Designing a nanobody against a DUF2442 domain-containing protein

The target is a bacterial DUF2442 domain-containing protein.

Target sequence: MNPRVKTVVAKDDHTLELQFESGEVGIYDFNPHLEFGIFQELKDLDYFRQARVENGTVAWPNEQDVCPDTLYEGSLKLANRDQS

Starting nanobody, numbered sequentially along the chain: QVQLVESGGGLVQPGGRLRLSCAASGFTLRPYFMQWYRQSPGTERELVAAIDLPSGMTDYGDSVKGRFTISRDNAKTTVYLEMNSLKPEDTATYYCSAYAGLSRYWGRGTQVTVSS

A model of the two together, with the target as the first chain:
Amino acid sequence: MNPRVKTVVAKDDHTLELQFESGEVGIYDFNPHLEFGIFQELKDLDYFRQARVENGTVAWPNEQDVCPDTLYEGSLKLANRDQS
Amino acid sequence: QVQLVESGGGLVQPGGRLRLSCAASGFTLRPYFMQWYRQSPGTERELVAAIDLPSGMTDYGDSVKGRFTISRDNAKTTVYLEMNSLKPEDTATYYCSAYAGLSRYWGRGTQVTVSS
Repeated sequence: MNPRVKTVVAKDDHTLELQFESGEVGIYDFNPHLEFGIFQELKDLDYFRQARVENGTVAWPNEQDVCPDTLYEGSLKLANRDQS
Repeated sequence: QVQLVESGGGLVQPGGRLRLSCAASGFTLRPYFMQWYRQSPGTERELVAAIDLPSGMTDYGDSVKGRFTISRDNAKTTVYLEMNSLKPEDTATYYCSAYAGLSRYWGRGTQVTVSS
């Protein structure tokens, strides 16, 4: 079972900075999702910044959420940064 | 070396069927999101179908809904586009795209021609 999301920071380039319960930190590029469905609303950065952790994944106020396995498997892991 | 290789294109009559494949290889980080685009001469690329590889969630462009199906293999390294009820307006070069890490990759395309 993949680690679940512990914290999220939405960035101005439509990426998410994620900390997982494993202690891993990852960057997830959300741009692929913006073309389809309920995620089109997330093109608005003010709305995108409202990302929050809910039930071990990332969700937004209008019932958008992302598969937690997608967030983990799709994240570029940033192991052991000097400043973090 | 990272590659996306499309195959399965060809000449088909209106109402016909084709199945395209896009094989991903050489990726250090596995793709998590893959798409099919198409382009006719003199037009911009049109998004045709997309799949979120871990979840299997799919979506489609309006012009192909109900006729095309995107799917993936068990390894999540190959995606397919099953095209049914083909029309002359589906004639185009079909391109595969993949997202992996923070990068986007494109294949070189496969030609689909729908003509009598």

All structures and effects on binding described here are computed predictions, not measurements.

1. What happens if the nanobody takes Phe33→Ile, Asp52→Glu, Pro54→Val and Ser103→Val? Phe33 rests on target Pro32 and His33, Asp52 hydrogen-bonds to target Thr70, Pro54 meets target Asp69, Thr70 and Glu73, and Ser103 has no regular partner. Predicted affinity is essentially unchanged, so the starting sequence remains the working design. Ile33 and Val54 keep the old contacts, Val103 stays free, and Glu52 retains the hydrogen bond while shifting its packing to target His33. Similar chemistry probably preserves the fit.

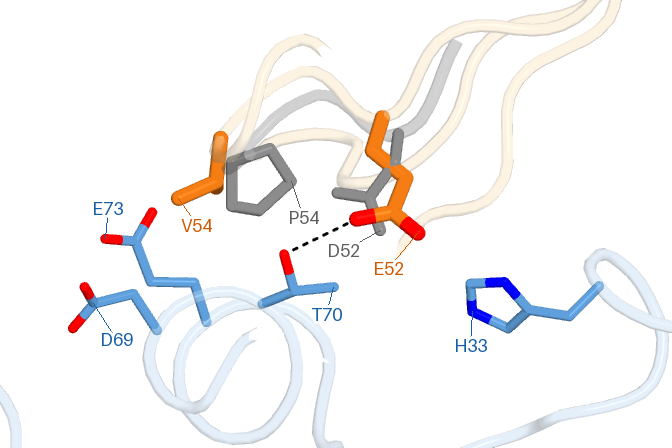
Pro54→Val and Asp52→Glu, with old side chains in gray, new ones in orange, and target His33, Asp69, Thr70 and Glu73 in blue. Only one of the repeated predictions is pictured each time, with dashes for its possible hydrogen bonds; the description keeps to bonds found in a majority of the models.

2. In CDR1, Tyr32 lies against target Tyr28, Pro32 and Gly74 and hydrogen-bonds to the backbone of target Asp29, while Gly101 in CDR3 only grazes the surface. What do Tyr32→Trp and Gly101→Asn do? The predicted effect is negative. Trp32 also reaches target His33 and Thr70 but loses the hydrogen bond, and Asn101 finds no lasting partner. The extra packing may not repay the lost bond.

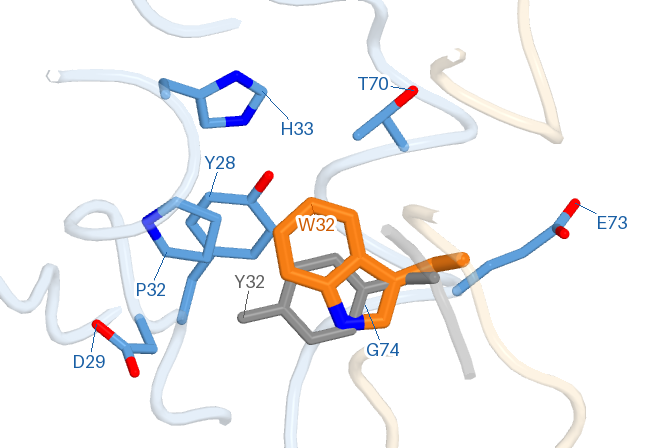
Tyr32→Trp among target Tyr28, Asp29, Pro32, His33, Thr70 and Gly74.

3. How does a candidate with Leu29→Phe, Phe33→Val, Ser55→Lys and Tyr99→Met fare? Leu29 brushes target Leu76, Phe33 covers target Pro32 and His33, Ser55 meets target Cys67, and Tyr99 leans on target Pro32. It is far less likely to bind, by the model, and has no reliable placement. Removing the rings of Phe33 and Tyr99 could contribute, but there are no trustworthy contacts to check.

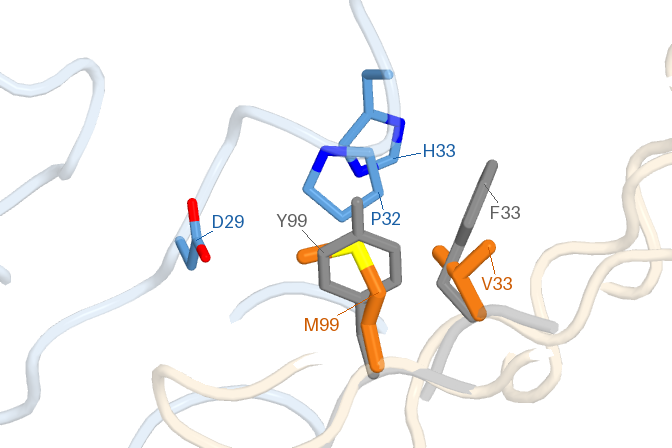
Phe33→Val and Tyr99→Met, overlaid on the working design's pose, near target Asp29, Pro32 and His33.

4. Asp59 in CDR2 touches target Phe36 and hydrogen-bonds to the backbone of target Gly37. What if Asp59→Trp accompanies Tyr99→Met, beside target Pro32? Predicted affinity decreases sharply. Both new side chains keep their packing partners, but the backbone bond disappears and binder Tyr32 parts from target Pro32. A looser hold on that proline may be part of the cost.

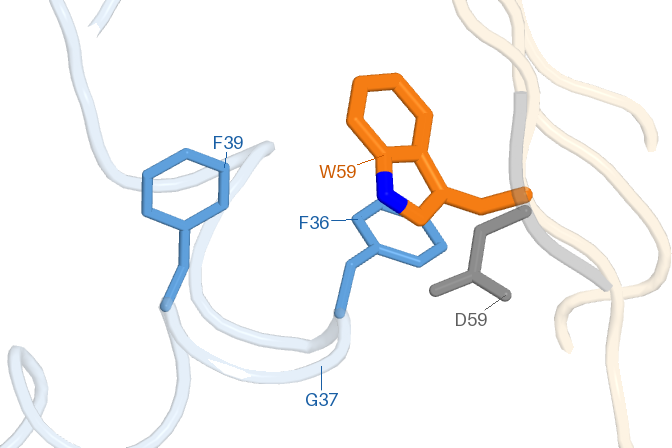
Asp59→Trp beside target Phe36, Gly37 and Phe39.

5. What comes of Phe33→Leu, Asp59→Asn, Tyr99→Phe and Leu102→Ile? Phe33 and Tyr99 share target Pro32, Asp59 meets target Phe36 and Gly37, and Leu102 sits against target Ile27 and Leu76. The set is predicted to diminish binding greatly, and no dependable complex emerges. The cause cannot be singled out, but chemically conservative replacements are not necessarily harmless together.

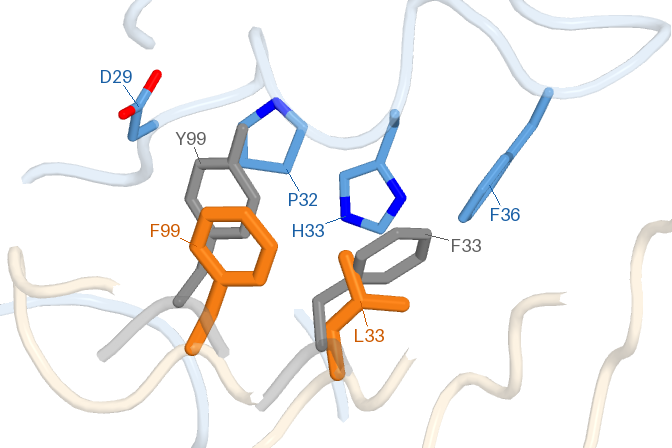
Phe33→Leu and Tyr99→Phe with target Asp29, Pro32, His33 and Phe36.

6. Tyr32 bonds to the backbone of target Asp29, and Ser55 touches target Cys67. What follows when Tyr32→Phe and Ser55→Ile remove their hydroxyls? The predicted effect is strongly negative. Phe32 loses the bond and its contact with target Pro32. Ile55 still meets target Cys67, but binder Pro54 leaves target Asp69 and binder Asp59 loses its bond to target Gly37. The branched isoleucine may be nudging CDR2 aside.

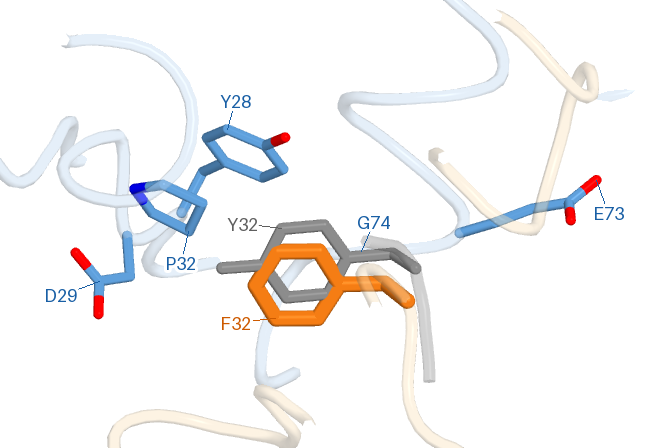
Tyr32→Phe near target Tyr28, Asp29, Pro32, Glu73 and Gly74.

7. Binder Ala50 and Asp59 both contact target Phe36. How does that ring receive Ala50→Trp and Asp59→Leu? Predicted affinity decreases steeply, leaving the nanobody's position uncertain. Hydrophobic side chains generally suit a phenylalanine, but tryptophan may need more room than the alanine site offers.

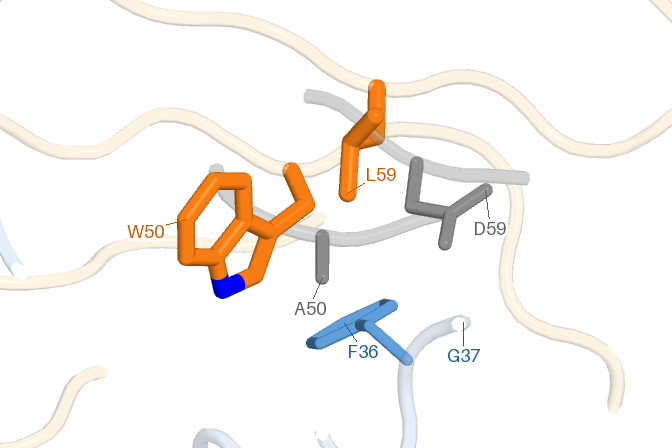
Ala50→Trp and Asp59→Leu beside target Phe36 and Gly37.

8. What about Ser55→Glu, at the contact with target Cys67, together with Asp59→Thr, at target Phe36 and Gly37? By the model, this candidate is much less likely to bind, and it settles into no convincing arrangement. One possibility is that Glu55 brings negative charge too near target Asp69.

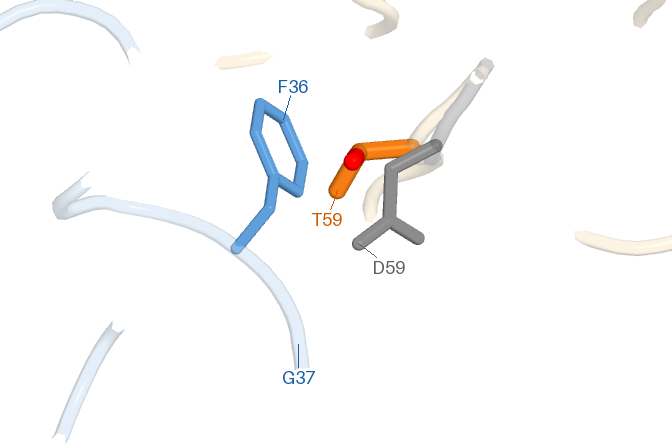
Asp59→Thr, superimposed on the working design's pose, with target Phe36 and Gly37.

9. Tyr32 and Asp59 hydrogen-bond to the target backbone at Asp29 and Gly37, respectively. What results from pairing Tyr32→Phe with Asp59→Tyr? The predicted effect is positive, and this candidate becomes the working design. Both bonds go, but Phe32 stays against target Tyr28, Pro32 and Gly74, and Tyr59 lies on target Phe36. Contact between aromatic rings plausibly supplies the gain. The result also suggests that Tyr32→Phe alone does not explain candidate 6.

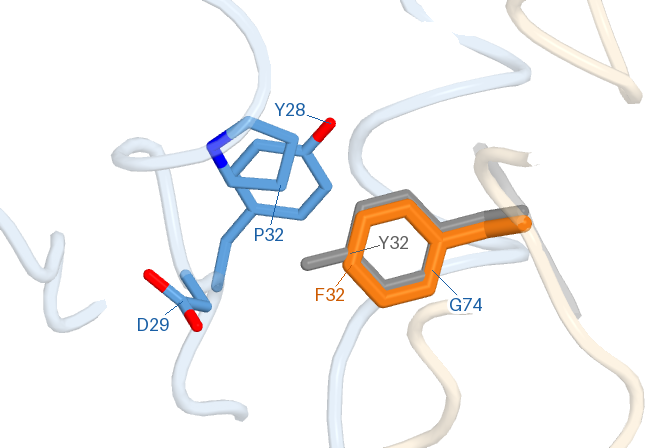
Tyr32→Phe with target Tyr28, Asp29, Pro32 and Gly74.

10. Phe32 now sits among target Tyr28, Pro32 and Gly74, and Asp52 still bonds to target Thr70. Where do Phe32→Tyr and Asp52→Glu lead? Predicted affinity increases, and both replacements join Tyr59 in the working design. Tyr32 regains its bond to target Asp29, while Glu52 holds target Thr70 and reaches target His33. Since Glu52 was part of a neutral set in candidate 1, the restored hydroxyl seems the likelier contributor, though it is not tested alone.

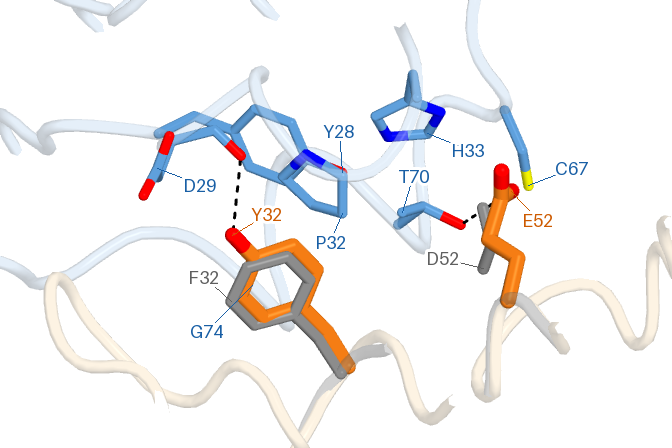
Phe32→Tyr and Asp52→Glu among target Tyr28, Asp29, Pro32, His33 and Thr70.

11. What is the effect of Leu29→Ser, Gln35→Val, Glu52→Arg and Tyr59→Arg? Leu29 now rests on target Leu76, Gln35 skims target Pro32, Glu52 engages target His33 and Thr70, and Tyr59 covers target Phe36. Together they are predicted to diminish binding severely, with no credible bound arrangement. Although this surface carries several acidic residues, arginine may be too long for the site at target Thr70.

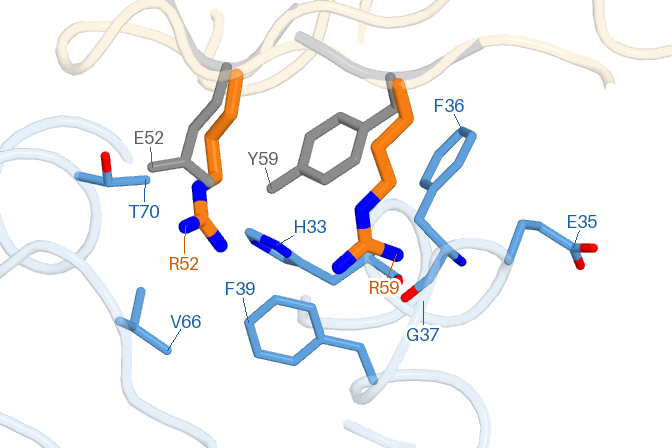
Glu52→Arg and Tyr59→Arg, overlaid on the working design's pose, near target His33, Glu35, Phe36 and Thr70.

12. Ala50 and Tyr59 touch target Phe36, Tyr99 meets target Asp29 and Pro32, and Arg104 has no stable partner. How do Ala50→Gln, Tyr59→Asp, Tyr99→Trp and Arg104→Gln change things? They are predicted to boost binding, and all enter the working design. Trp99 extends its contact to target Asn31, Gln50 and Asp59 both meet target Phe36, and Gln104 stays unengaged. Binder Phe33 loses contact with target Phe36, as does Glu52 with target His33. The broader indole ring may outweigh those losses, although its share cannot be separated from the others.

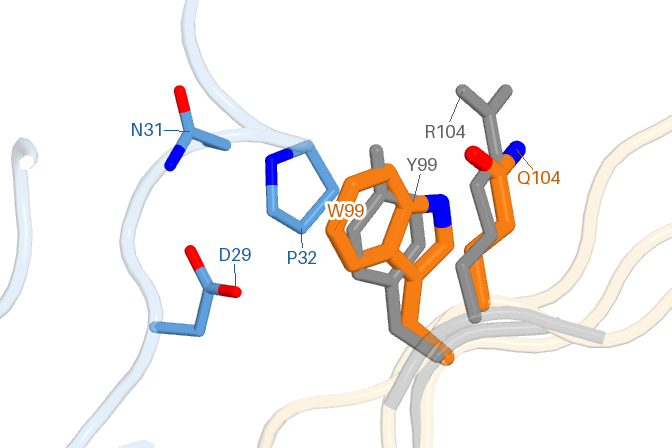
Tyr99→Trp and Arg104→Gln, shown with target Asp29, Asn31 and Pro32.

13. Leu29 lies against target Leu76, and Glu52 hydrogen-bonds to target Thr70. What if both become aromatic, through Leu29→Phe and Glu52→Tyr? Predicted affinity decreases greatly, and the model cannot place the nanobody with any certainty. The rings may crowd these sites, or tyrosine may fail to reproduce the carboxylate's hydrogen bond.

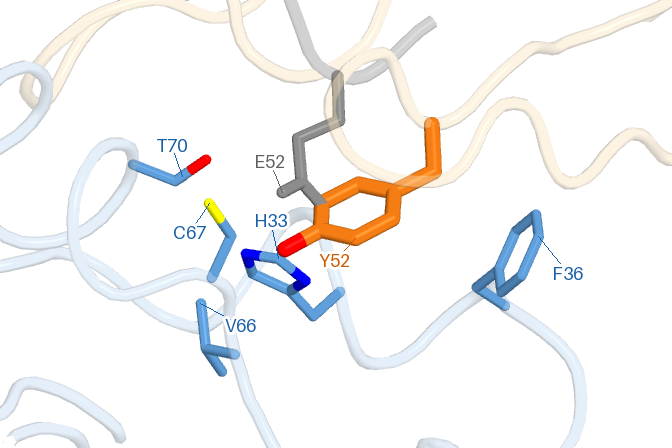
Glu52→Tyr among target His33, Phe36, Val66, Cys67 and Thr70.

14. How do Gln50→Lys and Trp99→Ile fare, given that Gln50 touches target Phe36 and Trp99 spans target Asp29, Asn31 and Pro32? The predicted effect is heavily negative, with no well-defined complex. Isoleucine probably cannot cover what an aromatic ring does, and lysine would put a charge beside a hydrophobic residue.

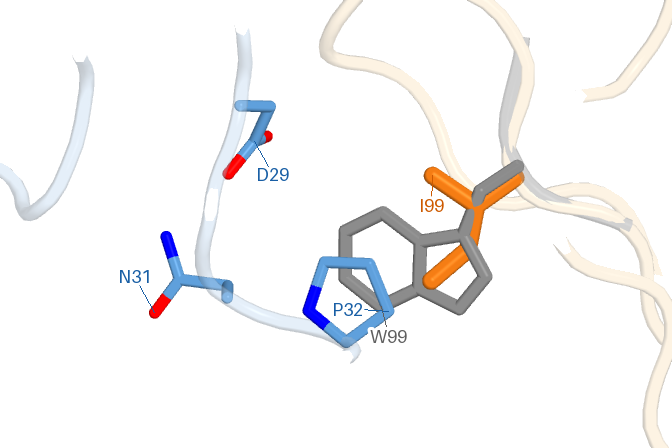
Trp99→Ile, placed on the working design's pose, with target Asp29, Asn31 and Pro32.

15. Binder Phe33 and Trp99 both press on target Pro32, with Phe33 also meeting target His33. What do Phe33→Leu and Trp99→Val bring? The model finds this candidate far less likely to bind and offers no reliable geometry. As in candidate 3, smaller aliphatic side chains may leave the proline poorly enclosed.

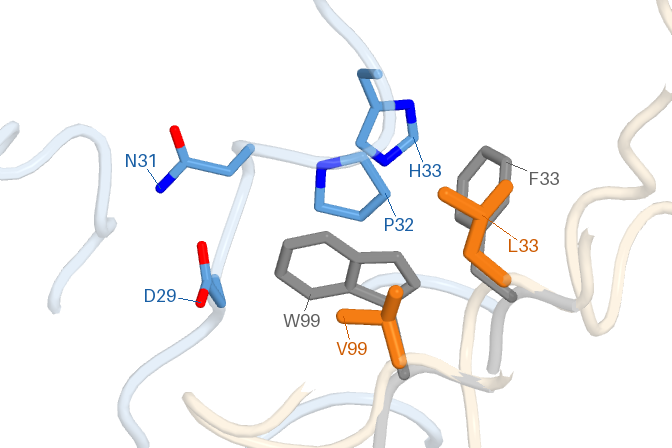
Phe33→Leu and Trp99→Val, overlaid on the working design's pose, near target Asp29, Asn31, Pro32 and His33.

16. What if Phe33→Leu, at target Pro32 and His33, comes instead with Pro54→Ile, at target Asp69, Thr70 and Glu73? The pair is predicted to diminish binding sharply. Leu33 loses target His33, and Ile54 loses target Thr70. Binder Leu29, Tyr32 and Glu52 also stop packing against target Leu76, Pro32 and Thr70, respectively. Because Ile33 and Val54 were tolerated in candidate 1, exact shape seems to matter more here than hydrophobicity alone.

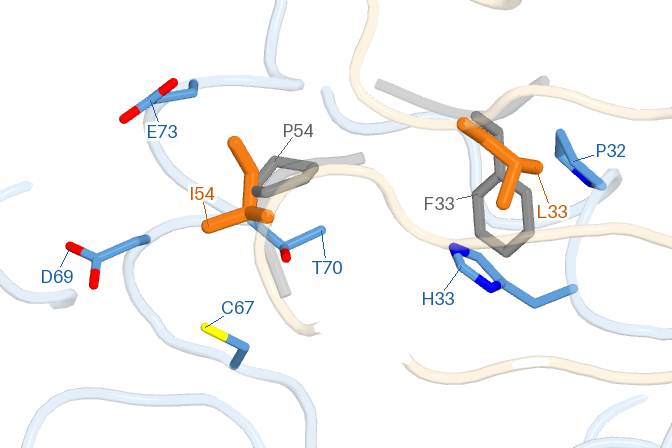
Phe33→Leu and Pro54→Ile with target Pro32, His33, Asp69, Thr70 and Glu73.

17. What happens with Leu29→Tyr, Arg30→Lys, Tyr32→Ala and Pro54→Thr? Leu29 meets target Leu76, Arg30 grazes target Glu73, Tyr32 engages target Tyr28, Asp29, Pro32 and Gly74, and Pro54 rests on the target helix around Thr70. Predicted affinity decreases by a wide margin, and the binding mode is unresolved. Losing both the ring and the hydroxyl of Tyr32 is a plausible cause, though the other replacements may contribute.

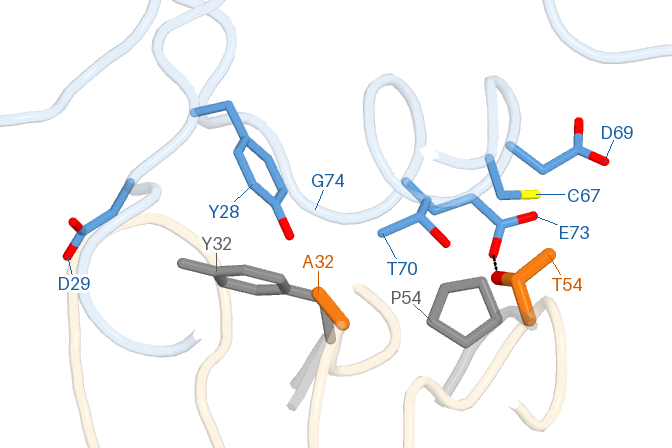
Tyr32→Ala and Pro54→Thr among target Tyr28, Asp29, Asp69, Thr70, Glu73 and Gly74.

The best design overall is candidate 12, which differs from the start by Ala50→Gln, Asp52→Glu, Tyr99→Trp and Arg104→Gln. By the model, it is far more likely to bind than the starting nanobody, and its interface is predicted with confidence.

Final sequence: QVQLVESGGGLVQPGGRLRLSCAASGFTLRPYFMQWYRQSPGTERELVAQIELPSGMTDYGDSVKGRFTISRDNAKTTVYLEMNSLKPEDTATYYCSAWAGLSQYWGRGTQVTVSS

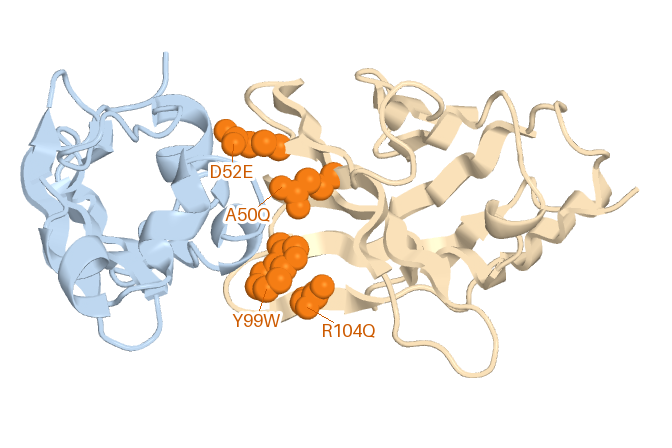
The whole final complex, with the target in pale blue, the nanobody in pale orange, and side chains that differ from the start as orange spheres.

The predictions favor a binder that surrounds target Pro32 with aromatic side chains: Tyr32, which also bonds to the backbone of target Asp29; Phe33, which also covers target His33; and Trp99, which reaches target Asn31. In CDR2, they favor an acidic residue at 52 to hydrogen-bond with target Thr70, a compact proline or valine at 54 against the same helix, and a small serine at 55 beside target Cys67. Binder Leu47, Gln50 and Asp59 gather around target Phe36, with tyrosine also suiting position 59. Binder Leu29 and Leu102 supply hydrophobic contact at target Leu76.

The predictions disfavor candidates with aliphatic residues at binder position 99, leucine or valine at 33, tryptophan or alanine at 32, arginine or tyrosine at 52, tryptophan or lysine at 50, aromatic rings at 29, or larger side chains at 55. Every candidate combines replacements, so these preferences are inferred from combinations and are not established for any position alone.